# Shaping a nanobody against a PAAR domain

A tryptophan, with its broad, flat ring, stands out on the strands of this PAAR domain-containing protein from the Burkholderia cepacia complex. A second tryptophan, a tyrosine and a glutamate lie nearby.

Target sequence: MTTFYAVVAGDPLDSGGYVLDGGNGGTIAGDDGTRRRIAFVGQWAWCSTCESVGTIEAAPGAPANGPMRDFAHAGRIQALSNDWVRCRCERAPRIVSRYGRKWKIEAPGCDTGYTDASRGCVIRL

Starting nanobody: QVQLVESGGGLVQAGASLRLSCAASGSIFDSGDYFVGWYRQAPGKQRELVAAITSKGNSTNYADSVKGRFTISRDRAKNMVYLQMNSLKPEDTAVYYCNFRHLENIPWPSSWGQGTQVTVSS

Predicted starting complex, target first:
Amino acid sequence: MTTFYAVVAGDPLDSGGYVLDGGNGGTIAGDDGTRRRIAFVGQWAWCSTCESVGTIEAAPGAPANGPMRDFAHAGRIQALSNDWVRCRCERAPRIVSRYGRKWKIEAPGCDTGYTDASRGCVIRL
Amino acid sequence: QVQLVESGGGLVQAGASLRLSCAASGSIFDSGDYFVGWYRQAPGKQRELVAAITSKGNSTNYADSVKGRFTISRDRAKNMVYLQMNSLKPEDTAVYYCNFRHLENIPWPSSWGQGTQVTVSS
Repeated sequence: MTTFYAVVAGDPLDSGGYVLDGGNGGTIAGDDGTRRRIAFVGQWAWCSTCESVGTIEAAPGAPANGPMRDFAHAGRIQALSNDWVRCRCERAPRIVSRYGRKWKIEAPGCDTGYTDASRGCVIRL
Repeated sequence: QVQLVESGGGLVQAGASLRLSCAASGSIFDSGDYFVGWYRQAPGKQRELVAAITSKGNSTNYADSVKGRFTISRDRAKNMVYLQMNSLKPEDTAVYYCNFRHLENIPWPSSWGQGTQVTVSS
């Protein structure tokens, strides 16, 4: 079992910058008491290294089951810790969950050796 | 609390152009590094970010659905941000909002204005 954390608006990227907004999936209180909107794949993040706005993508091996879906946007899946931001950087930065950590999702992690997409993983060989 | 006022919406036919304006009620463009986003919300849908401009690097970004048709720009002297919308389509029908964020802080939540209605008839 691998622990994944929710991502919220304001969560940092490992390259600098942060998630710019969240969806209609509710809010999570951070340790500072501030409630921030839960973010979803397809939403935007600012990357301070390349100074561009990028799009949140599910990381390879992100779970298909357990994450919330944003029905207002065709069921876009909840963004999780270590999800990628497709900005101008050659290496896509990862999202560091700082303010959404009170929401945990425990799921089987994906292994790049799997060839069976029925387990909700993207297999890259 | 900074207020941003949207204007320039209207009813137009498909293929037409509109220019939206976003006026700041204060000196927000003089205070550090910032991000201004144009958002839109169609009936029954969530507000979505369609264009953005940053103070640093003069970086712009666009949603795929508007790329090549919409252009965000800034007039620093007038404290204005614009959205030039060309080749408008019925699916661009929405209330359009602008919103400001500091790049050095996480100023959540943002307040929203009334927006400006854009209606594109076929």

The structures and outcomes here are all computational predictions, untested by experiment. Each mutant is compared with the parent sequence, the best design so far. Mutations are always in the nanobody, which is numbered sequentially along its chain, and CDR1 to CDR3 are its binding loops.

## The CDR1 and CDR2 loops

The starting design has no reliable placement on the target, so D33 in CDR1 has no known partner. What does D33H do?

Result: The mutant ranks about the same and is not kept. Its placement is still uncertain, leaving no contacts to interpret.

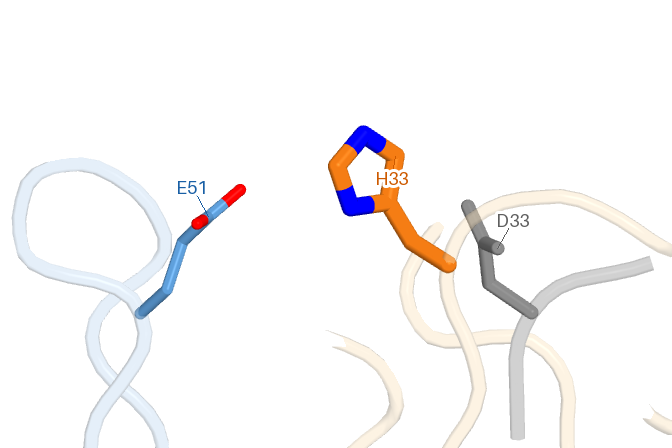
D33H near target E51, with the old side chain gray, the new one orange and the target's residues blue. Dashes in these pictures mark polar contacts in a single prediction; only those that persist from model to model count as bonds in the text.

T54 in CDR2 likewise has no dependable contacts. What if T54V swaps its hydroxyl for a methyl group?

Result: The modelled interaction gets stronger, and this becomes the parent sequence. The nanobody now settles into a pose with V54 against target W46. Valine keeps threonine's shape but is nonpolar, which probably suits the ring.

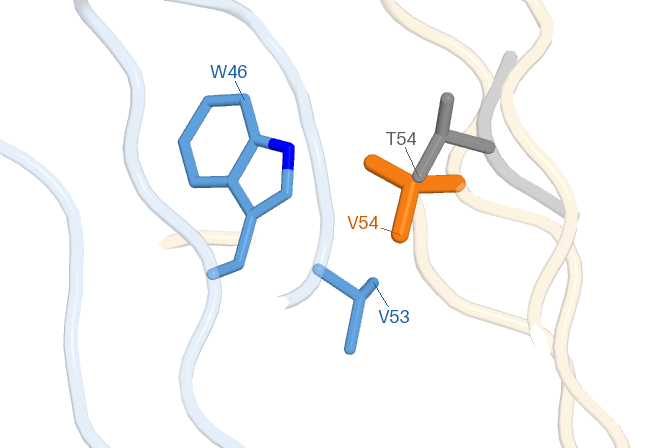
T54V with target W46 and V53.

Binder S59 hydrogen-bonds to the backbone of target E51. Can S59N fill that role with a longer polar group?

Result: The mutation is predicted to be harmful. The pose becomes uncertain, perhaps because the amide needs more room than serine does.

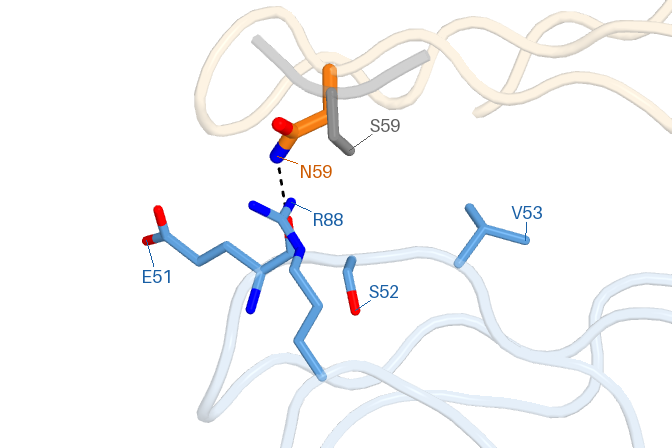
S59N with target E51, S52, V53 and R88.

Binder V54 rests on target W46, while E104 in CDR3 has no stable partner. How do V54L and E104D fare together?

Result: This mutant ranks worse and has no reliable pose. Leucine may fit the ring less well, but its effect cannot be separated from that of E104D.

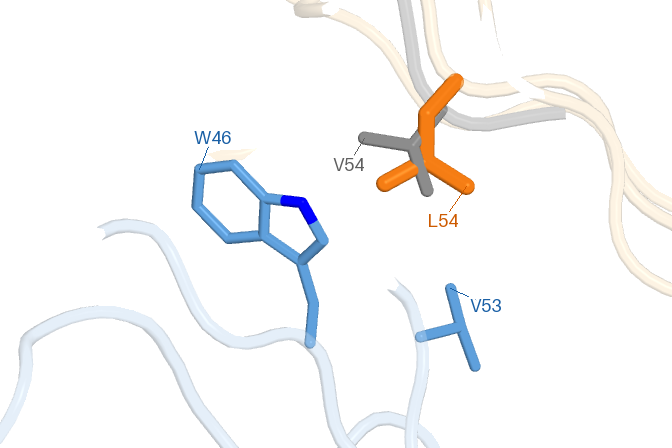
V54L with target W46 and V53.

What if V54P puts a proline where the valine meets target W46?

Result: Predicted affinity decreases sharply, and the placement becomes unclear. Proline is nonpolar too, but it restricts the backbone and lacks an amide hydrogen, so it may distort CDR2.

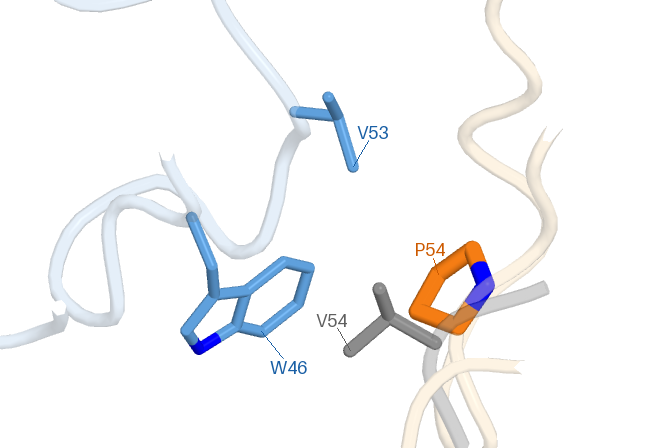
V54P with target W46 and V53.

S59L trades the serine's hydrogen bond to target E51 for hydrophobic bulk. How does that go?

Result: The modelled interaction gets weaker, with no dependable pose. Asparagine and leucine differ in polarity yet both lose ground, which points to size.

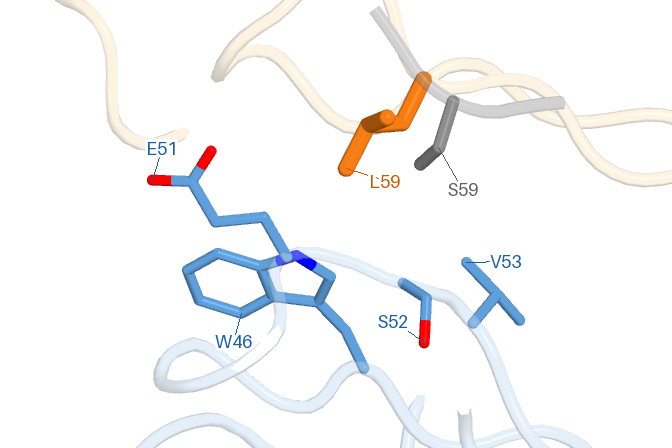
S59L with target W46, E51, S52 and V53.

N61 in CDR2 lies against target W44 and V53. Does the positive charge of N61K matter?

Result: The change is predicted to be tolerated, with no clear gain, so the parent sequence stays. Lysine touches the same two residues, probably through its hydrocarbon stem. Elsewhere, binder P107 meets target R36, and binder R47 nears the like charge of target R37.

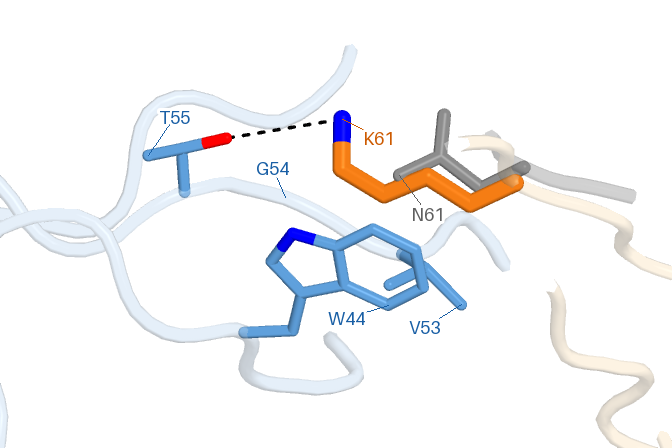
N61K with target W44, V53, G54 and T55.

S59A removes the hydroxyl from the serine that bonds to target E51. What follows?

Result: The mutant ranks better and is carried forward. A59 packs against target W46. A small side chain that allows close approach seems to matter more than the hydrogen bond.

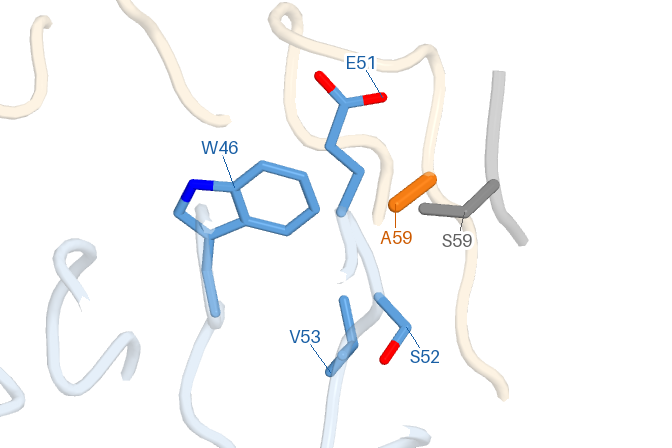
S59A with target W46, E51, S52 and V53.

## Around the target's Y18, L20 and W46

F35 in CDR1 leans on target L20. Can the leucine of F35L stand in for its ring?

Result: Predicted affinity decreases. L35 still reaches L20, so the contacts alone do not explain the loss, though a smaller side chain may cover it less fully.

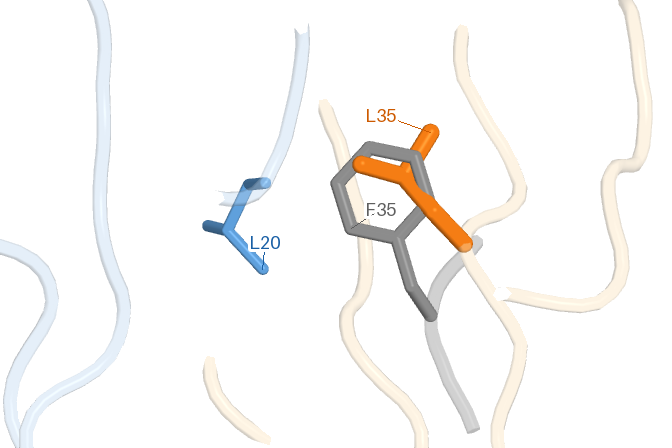
F35L with target L20.

With A59 in place, binder V54 touches both L20 and W46 of the target. How does V54P behave in this setting?

Result: It is predicted to be severely damaging. The pose again becomes uncertain, consistent with a backbone that cannot accommodate proline.

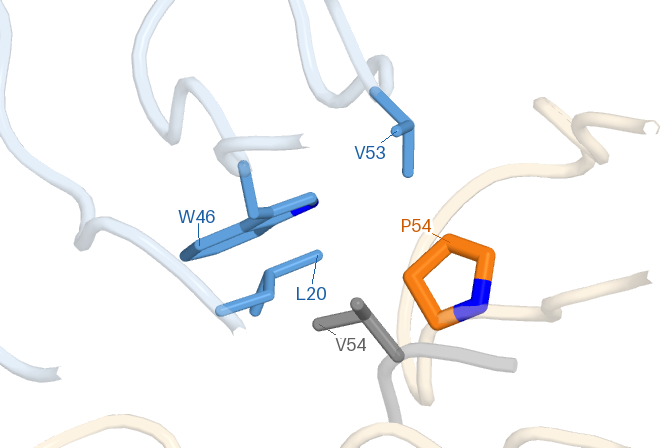
V54P with target L20, W46 and V53.

Binder D33 holds no lasting contact in the current pose. What does D33H do alongside V54 and A59?

Result: This time it is predicted to be advantageous, and it joins the parent sequence. H33 hydrogen-bonds to target Y18 and packs against target W46. Binder Y39 gains a hydrogen bond to target D21, and the backbone of binder K56 gains one to W46. Binder L49 and W108 lose contact with target D21 and R37, respectively. Histidine's ring probably suits these aromatic neighbors, but only once CDR2 has settled the pose.

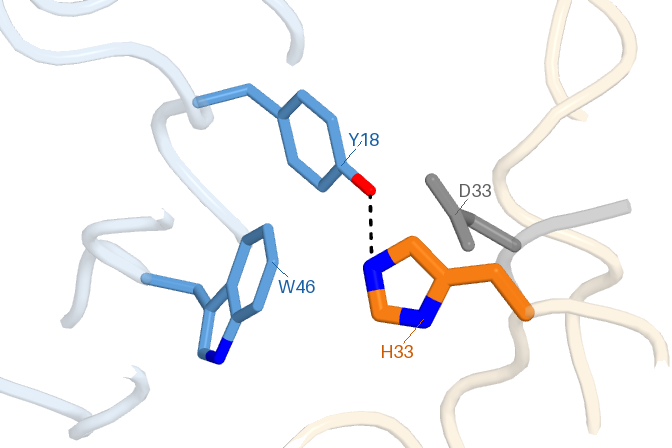
D33H with target Y18 and W46.

## CDR3 and the edge near the target's E51

W108 in CDR3 spreads across target G10, Y18 and L20. What happens with the smaller aromatic of W108Y?

Result: The mutant ranks far worse. Tyrosine hydrogen-bonds to the G10 backbone but gives up the packing. The hydrogen bonds from binder H33 and K56 also disappear, as does binder A59's contact with target S52. The broad indole ring appears to steady the whole interface.

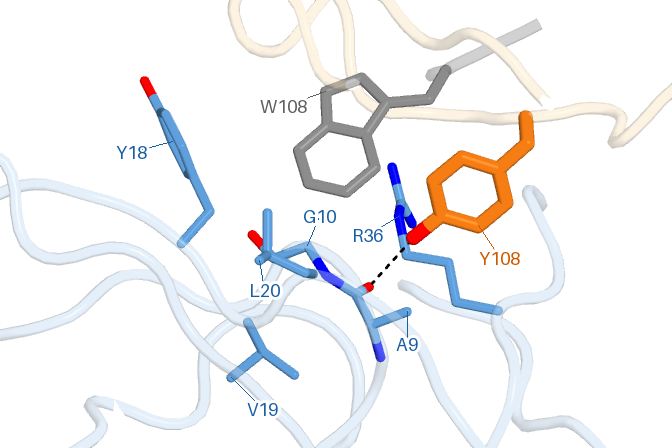
W108Y with target A9, G10, Y18, V19, L20 and R36.

Binder K56 packs on target W46 and bonds to it through the backbone, while binder I106 only grazes target R36 and Y99. What comes of pairing K56R with I106P?

Result: Predicted affinity increases, and both mutations are kept. R56 retains the W46 contacts and adds a salt bridge to target E51. P106 brushes target G10 and R36, and the backbone of binder L103 gains a hydrogen bond to target Y18. The salt bridge or a stiffer CDR3 could be responsible, since neither mutation is tested alone.

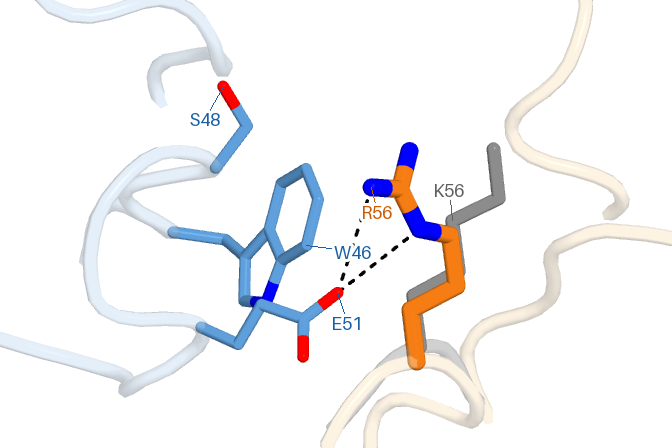
K56R with target W46, S48 and E51.

G57 in CDR2 makes only slight contact with target E51. What does a side chain bring, in G57N?

Result: The modelled interaction gets much weaker. N57 bonds to the E51 backbone, and binder Q46 and L103 gain contacts with target R37 and W46, respectively. However, binder Y39 lets go of target D21, and binder V54 of target V53. The loop may need glycine's flexibility or small size.

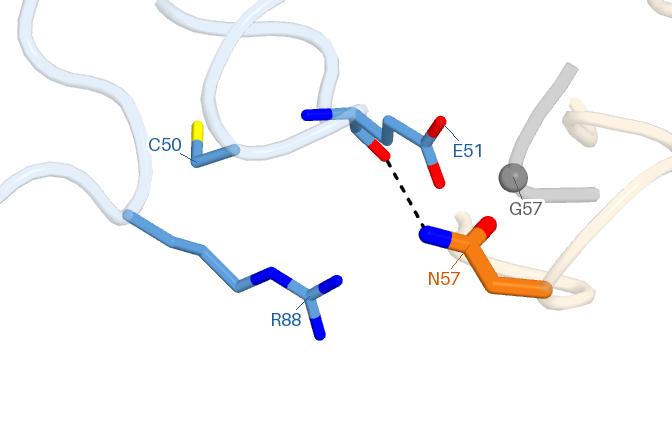
G57N with target C50, E51 and R88.

Binder A59 now sits against target S52. How does A59N fare among its present neighbors?

Result: It is predicted to be very harmful. N59 bonds to the backbone of target C50 and E51 and touches target R88, but the pose shifts. Despite some new packing elsewhere, binder A52 leaves target W44, binder V54 leaves target V53, and binder R56 loses its backbone bond to target W46. The extra bulk probably pushes CDR2 out of place.

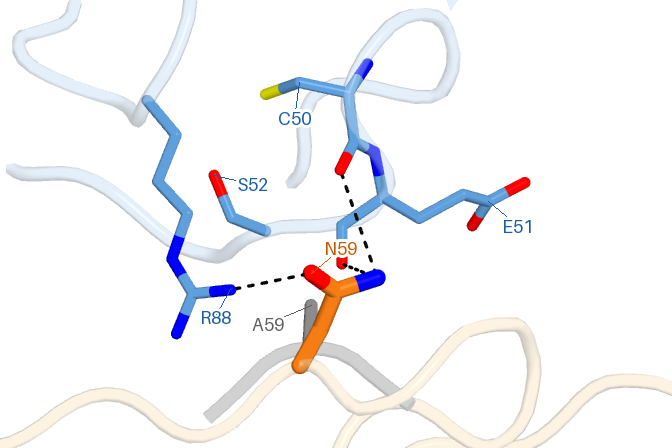
A59N with target C50, E51, S52 and R88, the old binder laid onto the new pose.

## The whole interface

The best design carries D33H, T54V, K56R, S59A and I106P. It ranks far better than the start, with moderate confidence in its predicted interface.

Final nanobody: QVQLVESGGGLVQAGASLRLSCAASGSIFDSGHYFVGWYRQAPGKQRELVAAIVSRGNATNYADSVKGRFTISRDRAKNMVYLQMNSLKPEDTAVYYCNFRHLENPPWPSSWGQGTQVTVSS

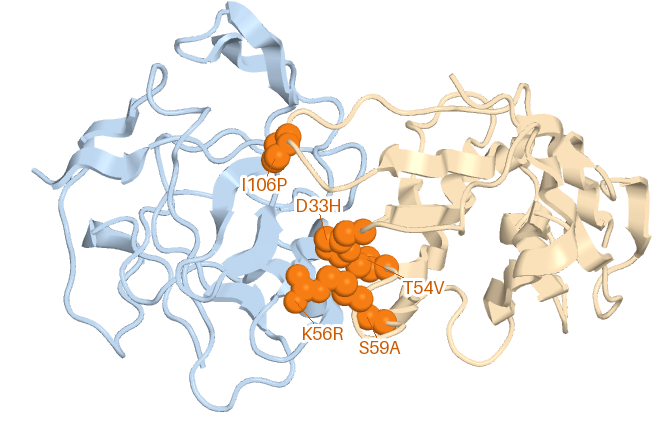
The final complex, with the target pale blue, the binder pale orange and the side chains that differ from the start as orange spheres.

The predictions favor close packing around target W46, supplied by the binder's H33, compact nonpolar V54, and R56, which also pairs with target E51. Target Y18 and L20 call for large hydrophobic partners: the binder's W108 and L103 cover both, and its F35 adds a ring against L20. Binder Y39 and R101 give target D21 a hydrogen bond and a salt bridge, though neither is varied here. Binder position 61, over target W44 and V53, accepts asparagine or lysine.

In the binder, the models favor keeping glycine at 57 and alanine at 59, and avoiding proline at 54 and smaller side chains at 35 or 108. On this surface, a new hydrogen bond is not expected to help when it costs the packing around it.